Target, the UPF0225 protein RINTU1_24620 from Enterobacterales: MSIFCPCGSTLEYNICCEPYITGKKIASEPGILMRSRYSAYVKCNVDYLIISWHPDCHPENFRNTLMQKERKWHGLTVIEESVGSHIDEGFVEFSACFTDKNTAKKITIHERSRFLRVNKCWYYIDGIFK

Starting minibinder: GVRRILEGLIEKYAPVVNAGMVAAIRDDLADIVQGISRREQRRFKRLVKRYIRRYKRLGTSKAIRKTLTLLRIALDVVEDTEELNEAADQ

Predicted starting complex, target first:
């Protein structure tokens, strides 16, 4: 098992994203949350994906869909981070790549993701593909 | 019919299409598309293309852009399925 964090920070997983995924640390900014969510996708940690996704988006409805996936991810590139219209809104633009299970094609995703901070905790909201 | 399938997919996934969900949506779409006849796959593909044209004329709201993204994913999946079918026939 690779000891490096999937998010591409070059730190070991256990000191990079794992503390956020296990609840030992709380993400202080959207970029940290986004990297930890990427690592959770790589590790198939559906519980973290649901709890870090804003409850108004009803992420529980997609638990079964998210749980069925073991797939190869090939990296994450953070392109830009910015503050939104207020300090409790943030955006992270990134690209990520995975191998499609049915075709073996590499699929690259480019999204500008929106995050909101509620009660000092950041949550993923949605995103627009680029 | 294929129209009901497509409209159900739009209702289910368009609000939540995002980078994290793409892989899961593709898998679900592949299961659905591979589970219908090849004749129905061709009808589904034509219907998806028709919906793309119609939604492009509706504007540029976030809801419309997310629906178009889902429709493009559906088009990719049915085209991939057609390629897999042709490879299997050879």
């Amino acid at each position: 098992m690779s000891i490096f964090c999937p998010c591409g920070s070059t730190l070991e997983y256990n000191i990079c994203c794992e503390p956020y995924i296990t609840g030992k640390k709380i993400a202080s900014e959207p970029g940290i949350l986004m990297r930890s969510r990427y690592s959770a996708y790589v590790k198939c940690n559906v519980d973290y994906l649901i709890i870090s996704w804003h409850p108004d988006c009803h992420p529980e409805n997609f638990r079964n869909t998210l749980m069925q996936k073991e797939r190869k991810w090939h990296g994450l590139t953070v392109i830009e981070e910015s503050v939104g219209s207020h300090i409790d809104e943030g955006f992270v633009e990134f690209s990520a790549c995975f191998t499609d299970k049915n075709t073996a094609k590499k699929i690259t995703i480019h999204e500008r993701s929106r995050f909101l901070r509620v009660n000092k905790c950041w949550y993923y909201i949605d995103g627009i593909f680029k | 019919g294929v129209r009901r399938i497509l409209e159900g997919l739009i209702e289910k996934y368009a609000p939540v299409v995002n980078a994290g969900m793409v892989a899961a949506i593709r898998d679900d779409l592949a299961d659905i598309v591979q589970g219908i006849s090849r004749r129905e796959q061709r009808r589904f593909k034509r219907l998806v293309k028709r919906y793309i044209r119609r939604y492009k004329r509706l504007g540029t709201s976030k809801a419309i852009r997310k629906t178009l993204t889902l429709l493009r994913i559906a088009l990719d999946v049915v085209e991939d399925t057609e390629e897999l079918n042709e490879a299997a026939d050879q």

All structures and outcomes here come from a prediction model rather than from measurement, so real binding may differ.

## Variant 1: N18L/K66S/T69F

N18L/K66S/T69F scored far below the starting design. Originally, the binder's loop residue N18 lay against target Y124, while on helix 4, K66 hydrogen-bonded to the backbone of target G127 and T69 touched target F129. The variant could not be placed reliably on the target, so its new contacts were unknown and no single change could be blamed.

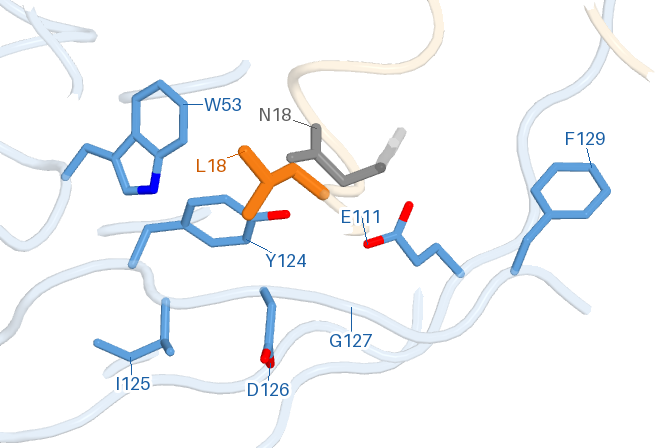
N18L near target W53, E111, Y124 and F129, with the old side chain in gray, the new one in orange and target residues in blue. In every panel, a dashed line is a polar contact in that particular model; the text follows the consensus of the predictions, so the two can differ.

## Variant 2: T69I

T69I underperformed the starting design in silico. Isoleucine met target F129 as threonine had, but the hydrogen bond from binder K66 to target G127 disappeared. A nonpolar side chain usually suits an aromatic neighbor, so the cost may have come from a small shift in this design's helix 4.

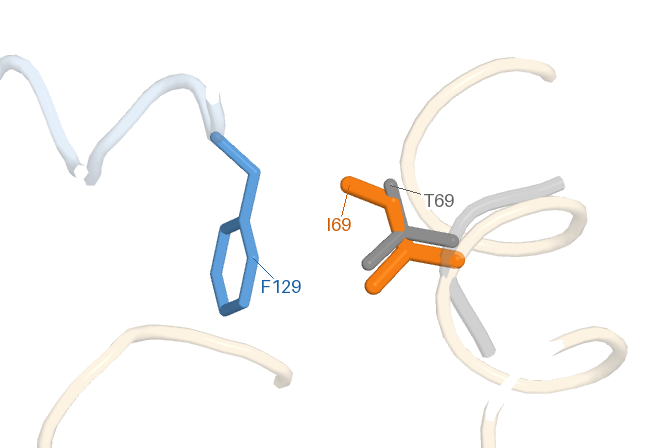
T69I beside target F129.

## Variant 3: A23Y/D80L

A23Y/D80L was predicted to weaken binding relative to the start. On helix 2, A23 had rested against target R71 and F98, and tyrosine also reached Y41, K69 and W73. On helix 4, leucine at 80 stayed against target T103 and removed a negative charge near target D100, but both binder D80 and E83 lost their salt bridges to target K105. Those losses may have outweighed the added contact, or tyrosine may have been too bulky.

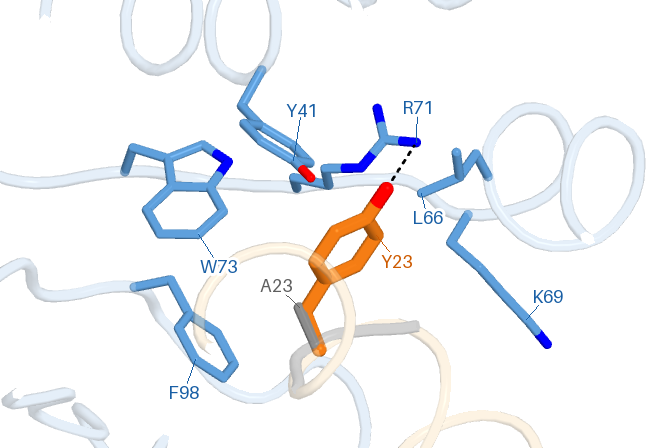
A23Y among target Y41, K69, R71, W73 and F98.

## Variant 4: K12F/V16N/A30F

K12F/V16N/A30F outperformed the start in silico and became the running best. On helix 1, K12 had only grazed target F62, whereas phenylalanine settled against it. In the loop, N16 kept valine's contacts with target W53 and F62 and added a hydrogen bond to the C57 backbone. On helix 2, F30 covered target N102 and T103, where alanine had scarcely reached N102.

Elsewhere, binder Y13 gained a hydrogen bond to target T65, and binder V17 met target F129. The new rings plausibly buried more surface, though the three changes could only be credited together.

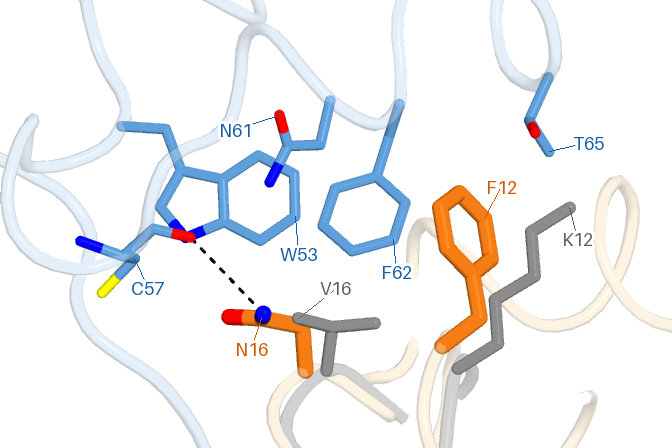
V16N and K12F with target W53, C57, N61, F62 and T65.

## Variant 5: R3E

R3E was predicted to be harmless, leaving the running best in place. Neither side chain at this helix 1 position held a lasting contact with the target, which probably explained why reversing the charge mattered so little. Binder Y13 lost its hydrogen bond to target T65 without evident cost.

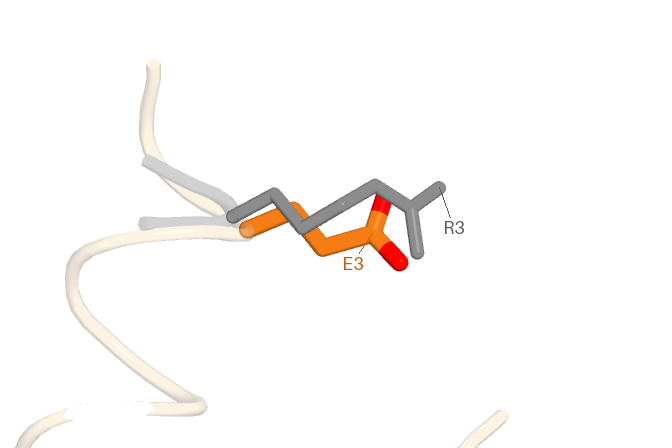
R3E, with no target residue close enough to draw.

## Variant 6: Y13F

Y13F scored about level with the running best and was not kept. Tyrosine on helix 1 had leaned on target F62 and T65 and hydrogen-bonded to the latter. Phenylalanine, lacking the hydroxyl, only brushed both, suggesting that these contacts contributed little.

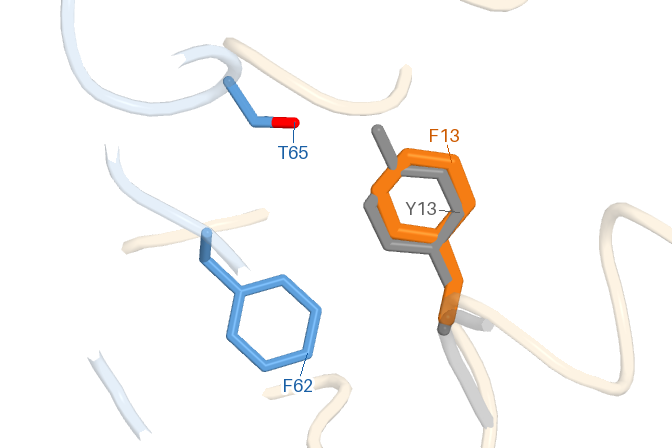
Y13F beside target F62 and T65.

## Variant 7: R43E/T69I

R43E/T69I was predicted to be helpful, and both changes entered the running best. Position 43 on helix 3 had no stable target contact before or after. Isoleucine at 69 retained threonine's contact with target F129, while binder A19 lost touch with target F94.

These contacts did not explain the gain. T69I alone had been unfavorable in the starting design, so the difference could have come from R43E, from the changes inherited from variant 4, or from their combination.

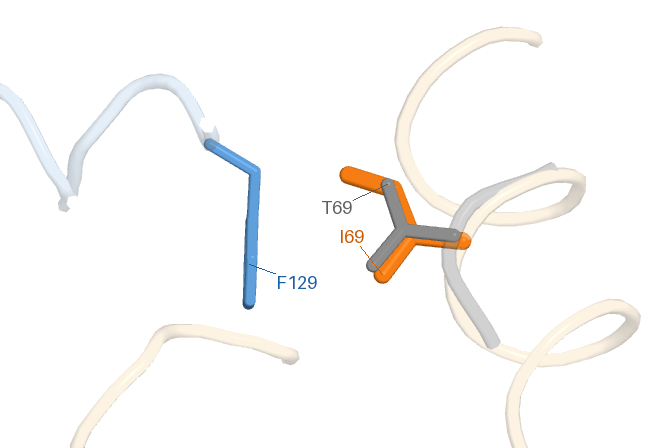
T69I next to target F129.

## Variant 8: F12K/F30A/A74I

With F12K/F30A/A74I, the design was expected to be a much weaker binder than the running best. The two reversions reduced the rings' contacts with target F62, N102 and T103 to glancing ones at most, and binder D27 lost its salt bridge to target K101. Position 74 on helix 4 engaged the target as neither alanine nor isoleucine. The result fitted a useful role for the phenylalanines, although I74 might also have disturbed the binder's own fold.

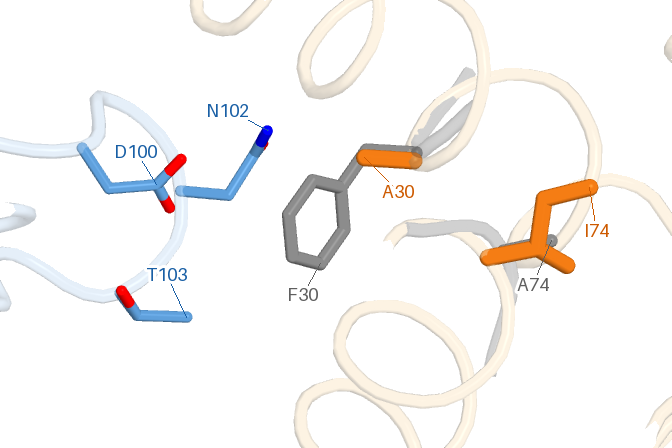
F30A and A74I, with target D100, N102 and T103.

## Variant 9: L84H

L84H scored below the running best. Leucine, toward the end of helix 4, had skimmed target N102 and T103, and histidine made no persistent contact. Binder A19 and M21 gained contacts with target F94 and T65, respectively, so the interface offered little explanation. Histidine's lower helix propensity and greater polarity may have unsettled the binder itself.

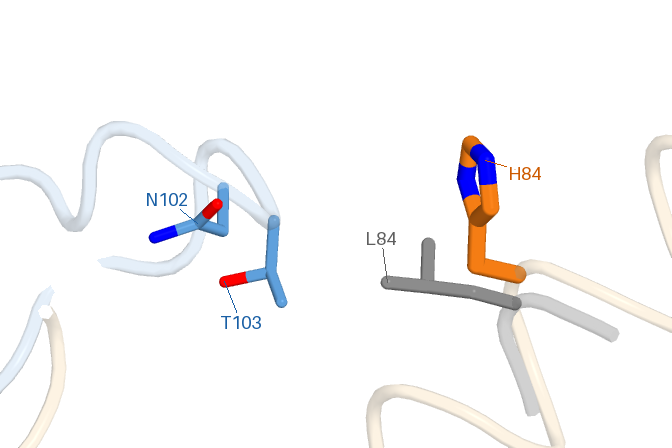
L84H near target N102 and T103.

## Variant 10: N16G/A23Q

N16G/A23Q was predicted to leave binding about unchanged and was not carried forward. Glycine gave up the hydrogen bond to target C57 and most contact with W53 and F62. Glutamine kept alanine's target neighbors, R71 and F98, and hydrogen-bonded to R71, which lost its salt bridge to binder D27. Binder D28 also replaced Y13 as the hydrogen-bond partner of target T65. Gains and losses may have canceled.

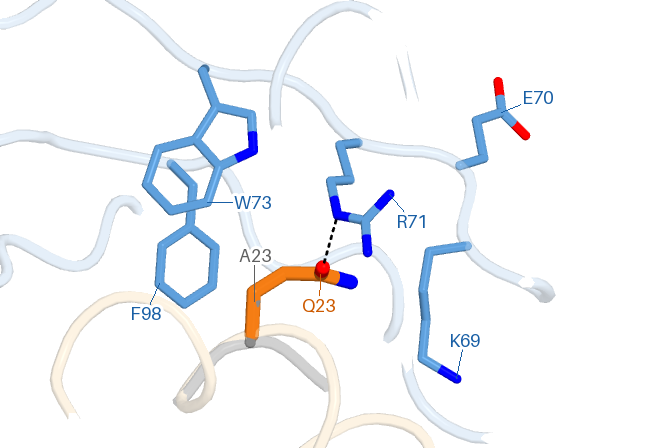
A23Q among target K69, E70, R71, W73 and F98.

## Variant 11: G20L

G20L was predicted to strengthen binding and gave a new running best. Glycine, near the start of helix 2, had made only faint contact with target Y41. Leucine reached into a pocket lined by target Y38, Y41, W73, F94 and I109. Filling this largely aromatic hollow with a nonpolar side chain was the likely benefit, perhaps aided by leucine's preference for helices.

Binder F12 also reached target N61, binder M21 exchanged target L66 for Y41, and binder K66 regained its hydrogen bond to target G127.

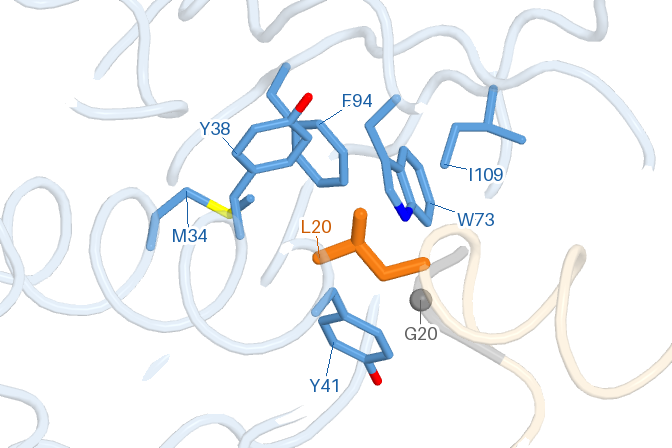
G20L among target M34, Y38, Y41, W73, F94 and I109.

## Variant 12: V17F

V17F roughly matched the running best in silico and was not adopted. Either side chain at this loop position lay against target F129, so the larger ring found no new partner. Binder N18 gained a hydrogen bond to target Y41 as binder K66 lost its bond to target G127, possibly an even trade.

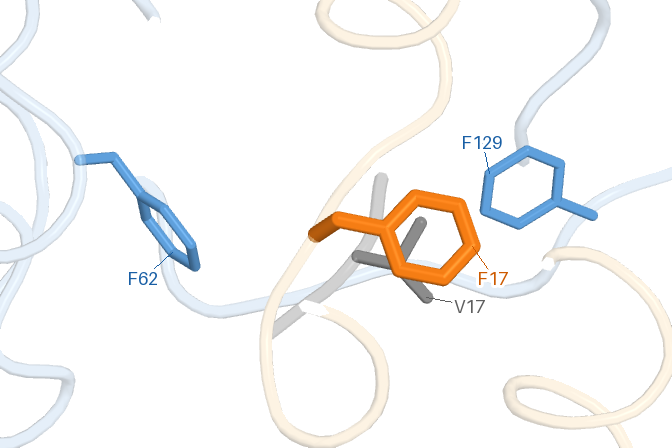
V17F with target F62 and F129.

## Variant 13: N18E/F30Y/D80F

N18E/F30Y/D80F was predicted to be very harmful. Glutamate at 18 stayed against target Y124 and added a salt bridge to R37 and a hydrogen bond to Y41, but brought its negative charge close to target E111. Tyrosine at 30 kept target N102 and lost T103. Phenylalanine at 80 touched both, while the salt bridges from binder positions 80 and 83 to target K105 vanished, as in variant 3. Charge repulsion and the lost bridges were both plausible causes.

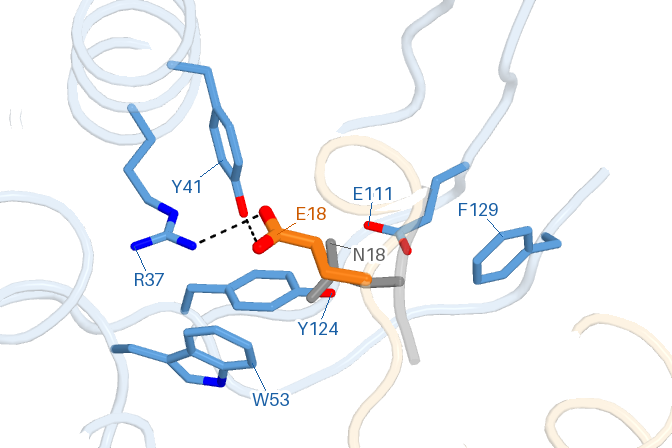
N18E among target R37, Y41, E111 and Y124.

## Variant 14: L20E/R65A

L20E/R65A underperformed the running best by a wide margin in silico. Glutamate left most of leucine's pocket, lying against target Y41 and Y124, pairing with R37 and approaching the like-charged E111. Binder V17, M21 and V22 lost contact with target F129, Y41 and F98, respectively. On helix 4, R65A removed only a light touch on target I128. The emptied pocket seemed the likelier cause, though the changes were not separated.

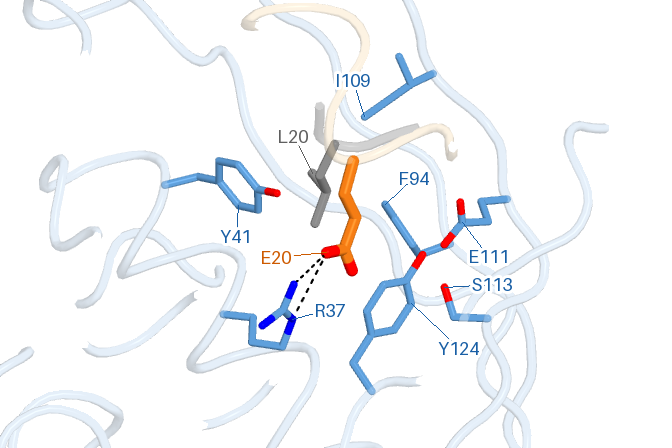
L20E with target R37, Y41, F94, I109, E111 and Y124.

## Variant 15: Q34N

Q34N was predicted to be harmless but was not retained. Glutamine on helix 2 had just reached target N102, and the shorter asparagine fell out of contact. That fringe interaction apparently counted for little.

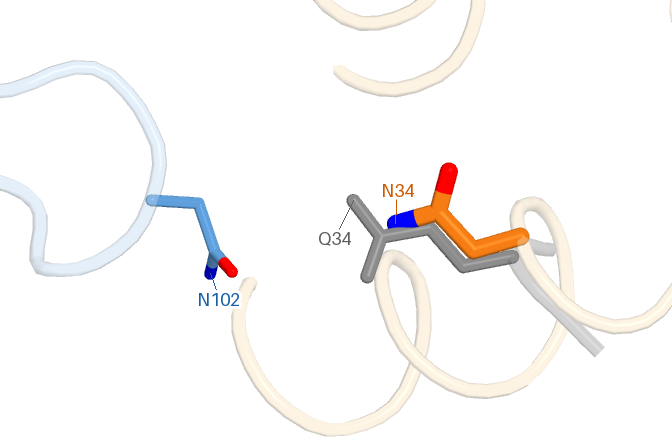
Q34N near target N102.

## Variant 16: F12L/Y13S/I69Y

F12L/Y13S/I69Y was expected to make a weaker binder than the running best. The smaller residues at 12 and 13 lost the rings' contacts with target N61, F62 and T65. Tyrosine at 69 still met target F129, but binder V22 no longer did. Loosening helix 1 probably hurt, and the larger residue at 69 may have contributed.

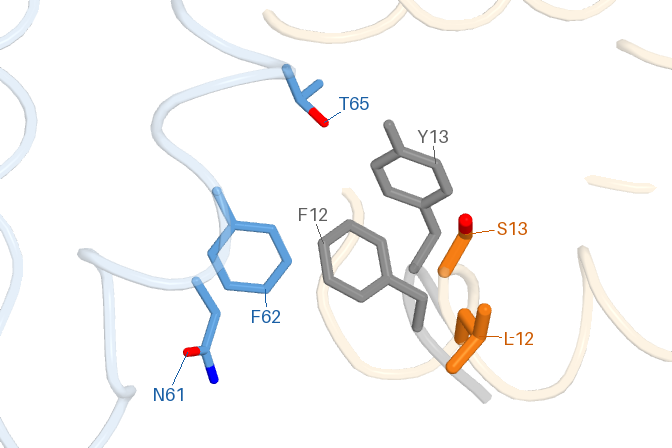
F12L and Y13S beside target N61, F62 and T65.

## Variant 17: L20F

L20F scored below the running best. Phenylalanine touched all of leucine's pocket partners plus target M34, yet binder F12 lost target N61 and binder M21 lost target Y41. The larger, stiffer ring may have occupied the pocket at the expense of the surrounding fit.

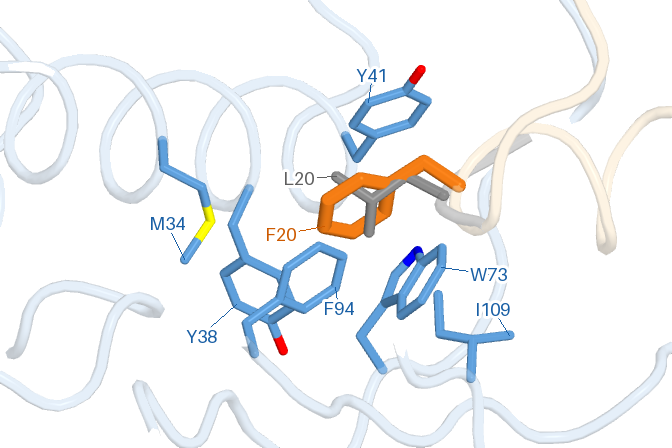
L20F among target M34, Y38, Y41, W73, F94 and I109.

## Variant 18: N18G/L20F/I69L

N18G/L20F/I69L was predicted to weaken binding greatly. Glycine at 18 retained only a trace of asparagine's contact with target Y124, and F20 reached target M34 but missed W73 and I109. Leucine at 69 kept target F129, while binder K66 traded its bond to target G127 for a salt bridge with D126. Since L20F alone had cost less, the other changes probably added harm, perhaps through a more flexible loop.

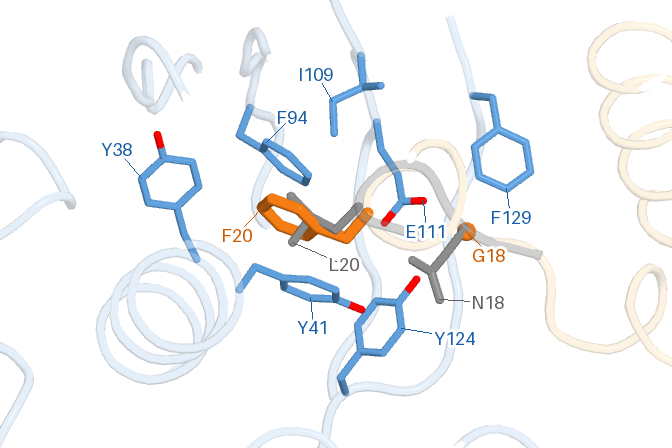
L20F and N18G with target Y38, Y41, F94, I109, E111 and Y124.

## Variant 19: T60N/I69V

T60N/I69V scored on a par with the running best, which stayed unchanged. Binder loop position 60 had no regular target partner as either residue. Valine preserved isoleucine's contact with target F129, suggesting that a slightly smaller branched side chain sufficed.

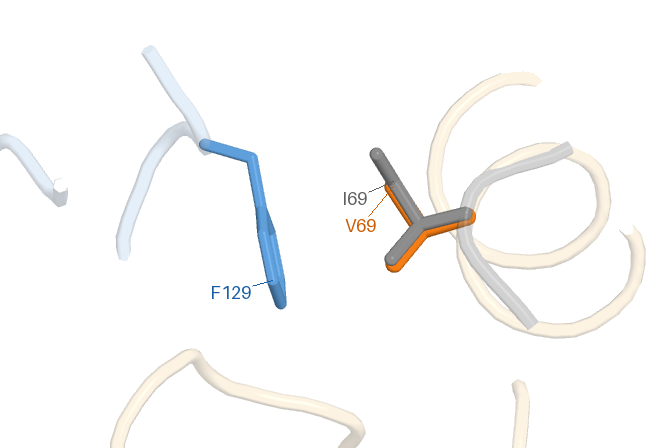
I69V beside target F129.

## What the predictions favored

The overall best was variant 11, which carried K12F/V16N/G20L/A30F/R43E/T69I and scored far above the start.

Final sequence: GVRRILEGLIEFYAPNVNALMVAAIRDDLFDIVQGISRREQREFKRLVKRYIRRYKRLGTSKAIRKTLILLRIALDVVEDTEELNEAADQ

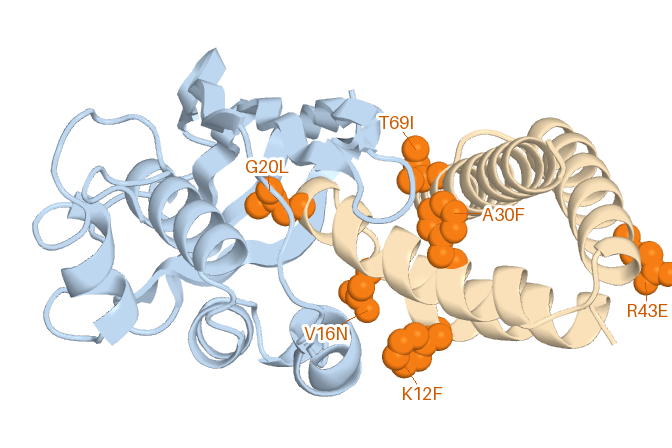
The whole final complex, with the target in pale blue, the binder in pale orange and side chains that differ from the start as orange spheres.

The clearest predicted preference was for a medium-sized nonpolar side chain at binder position 20, in the pocket formed by target Y38, Y41, W73, F94 and I109. Leucine outscored both glycine and phenylalanine in single changes. Binder A19, M21 and V22, never varied, extended this nonpolar center.

Around it, the predictions favored phenylalanine at 12 against target F62 and at 30 against target N102 and T103, neutral asparagine at 18 against target Y124, and acidic D80 and E83 facing target K105. These preferences rested on combined changes and were less certain. At binder position 69, isoleucine or valine suited target F129 in the later designs, while positions 3, 13, 17 and 34 each tolerated a single change.

The predictions argued against oversized rings at binder position 20 and possibly 23, histidine at 84, stripping the aromatic residues from helix 1, and giving up the salt bridges to target K105. Designs that put glutamate at 18 or 20, near target E111, fared especially poorly, even though it paired with target R37.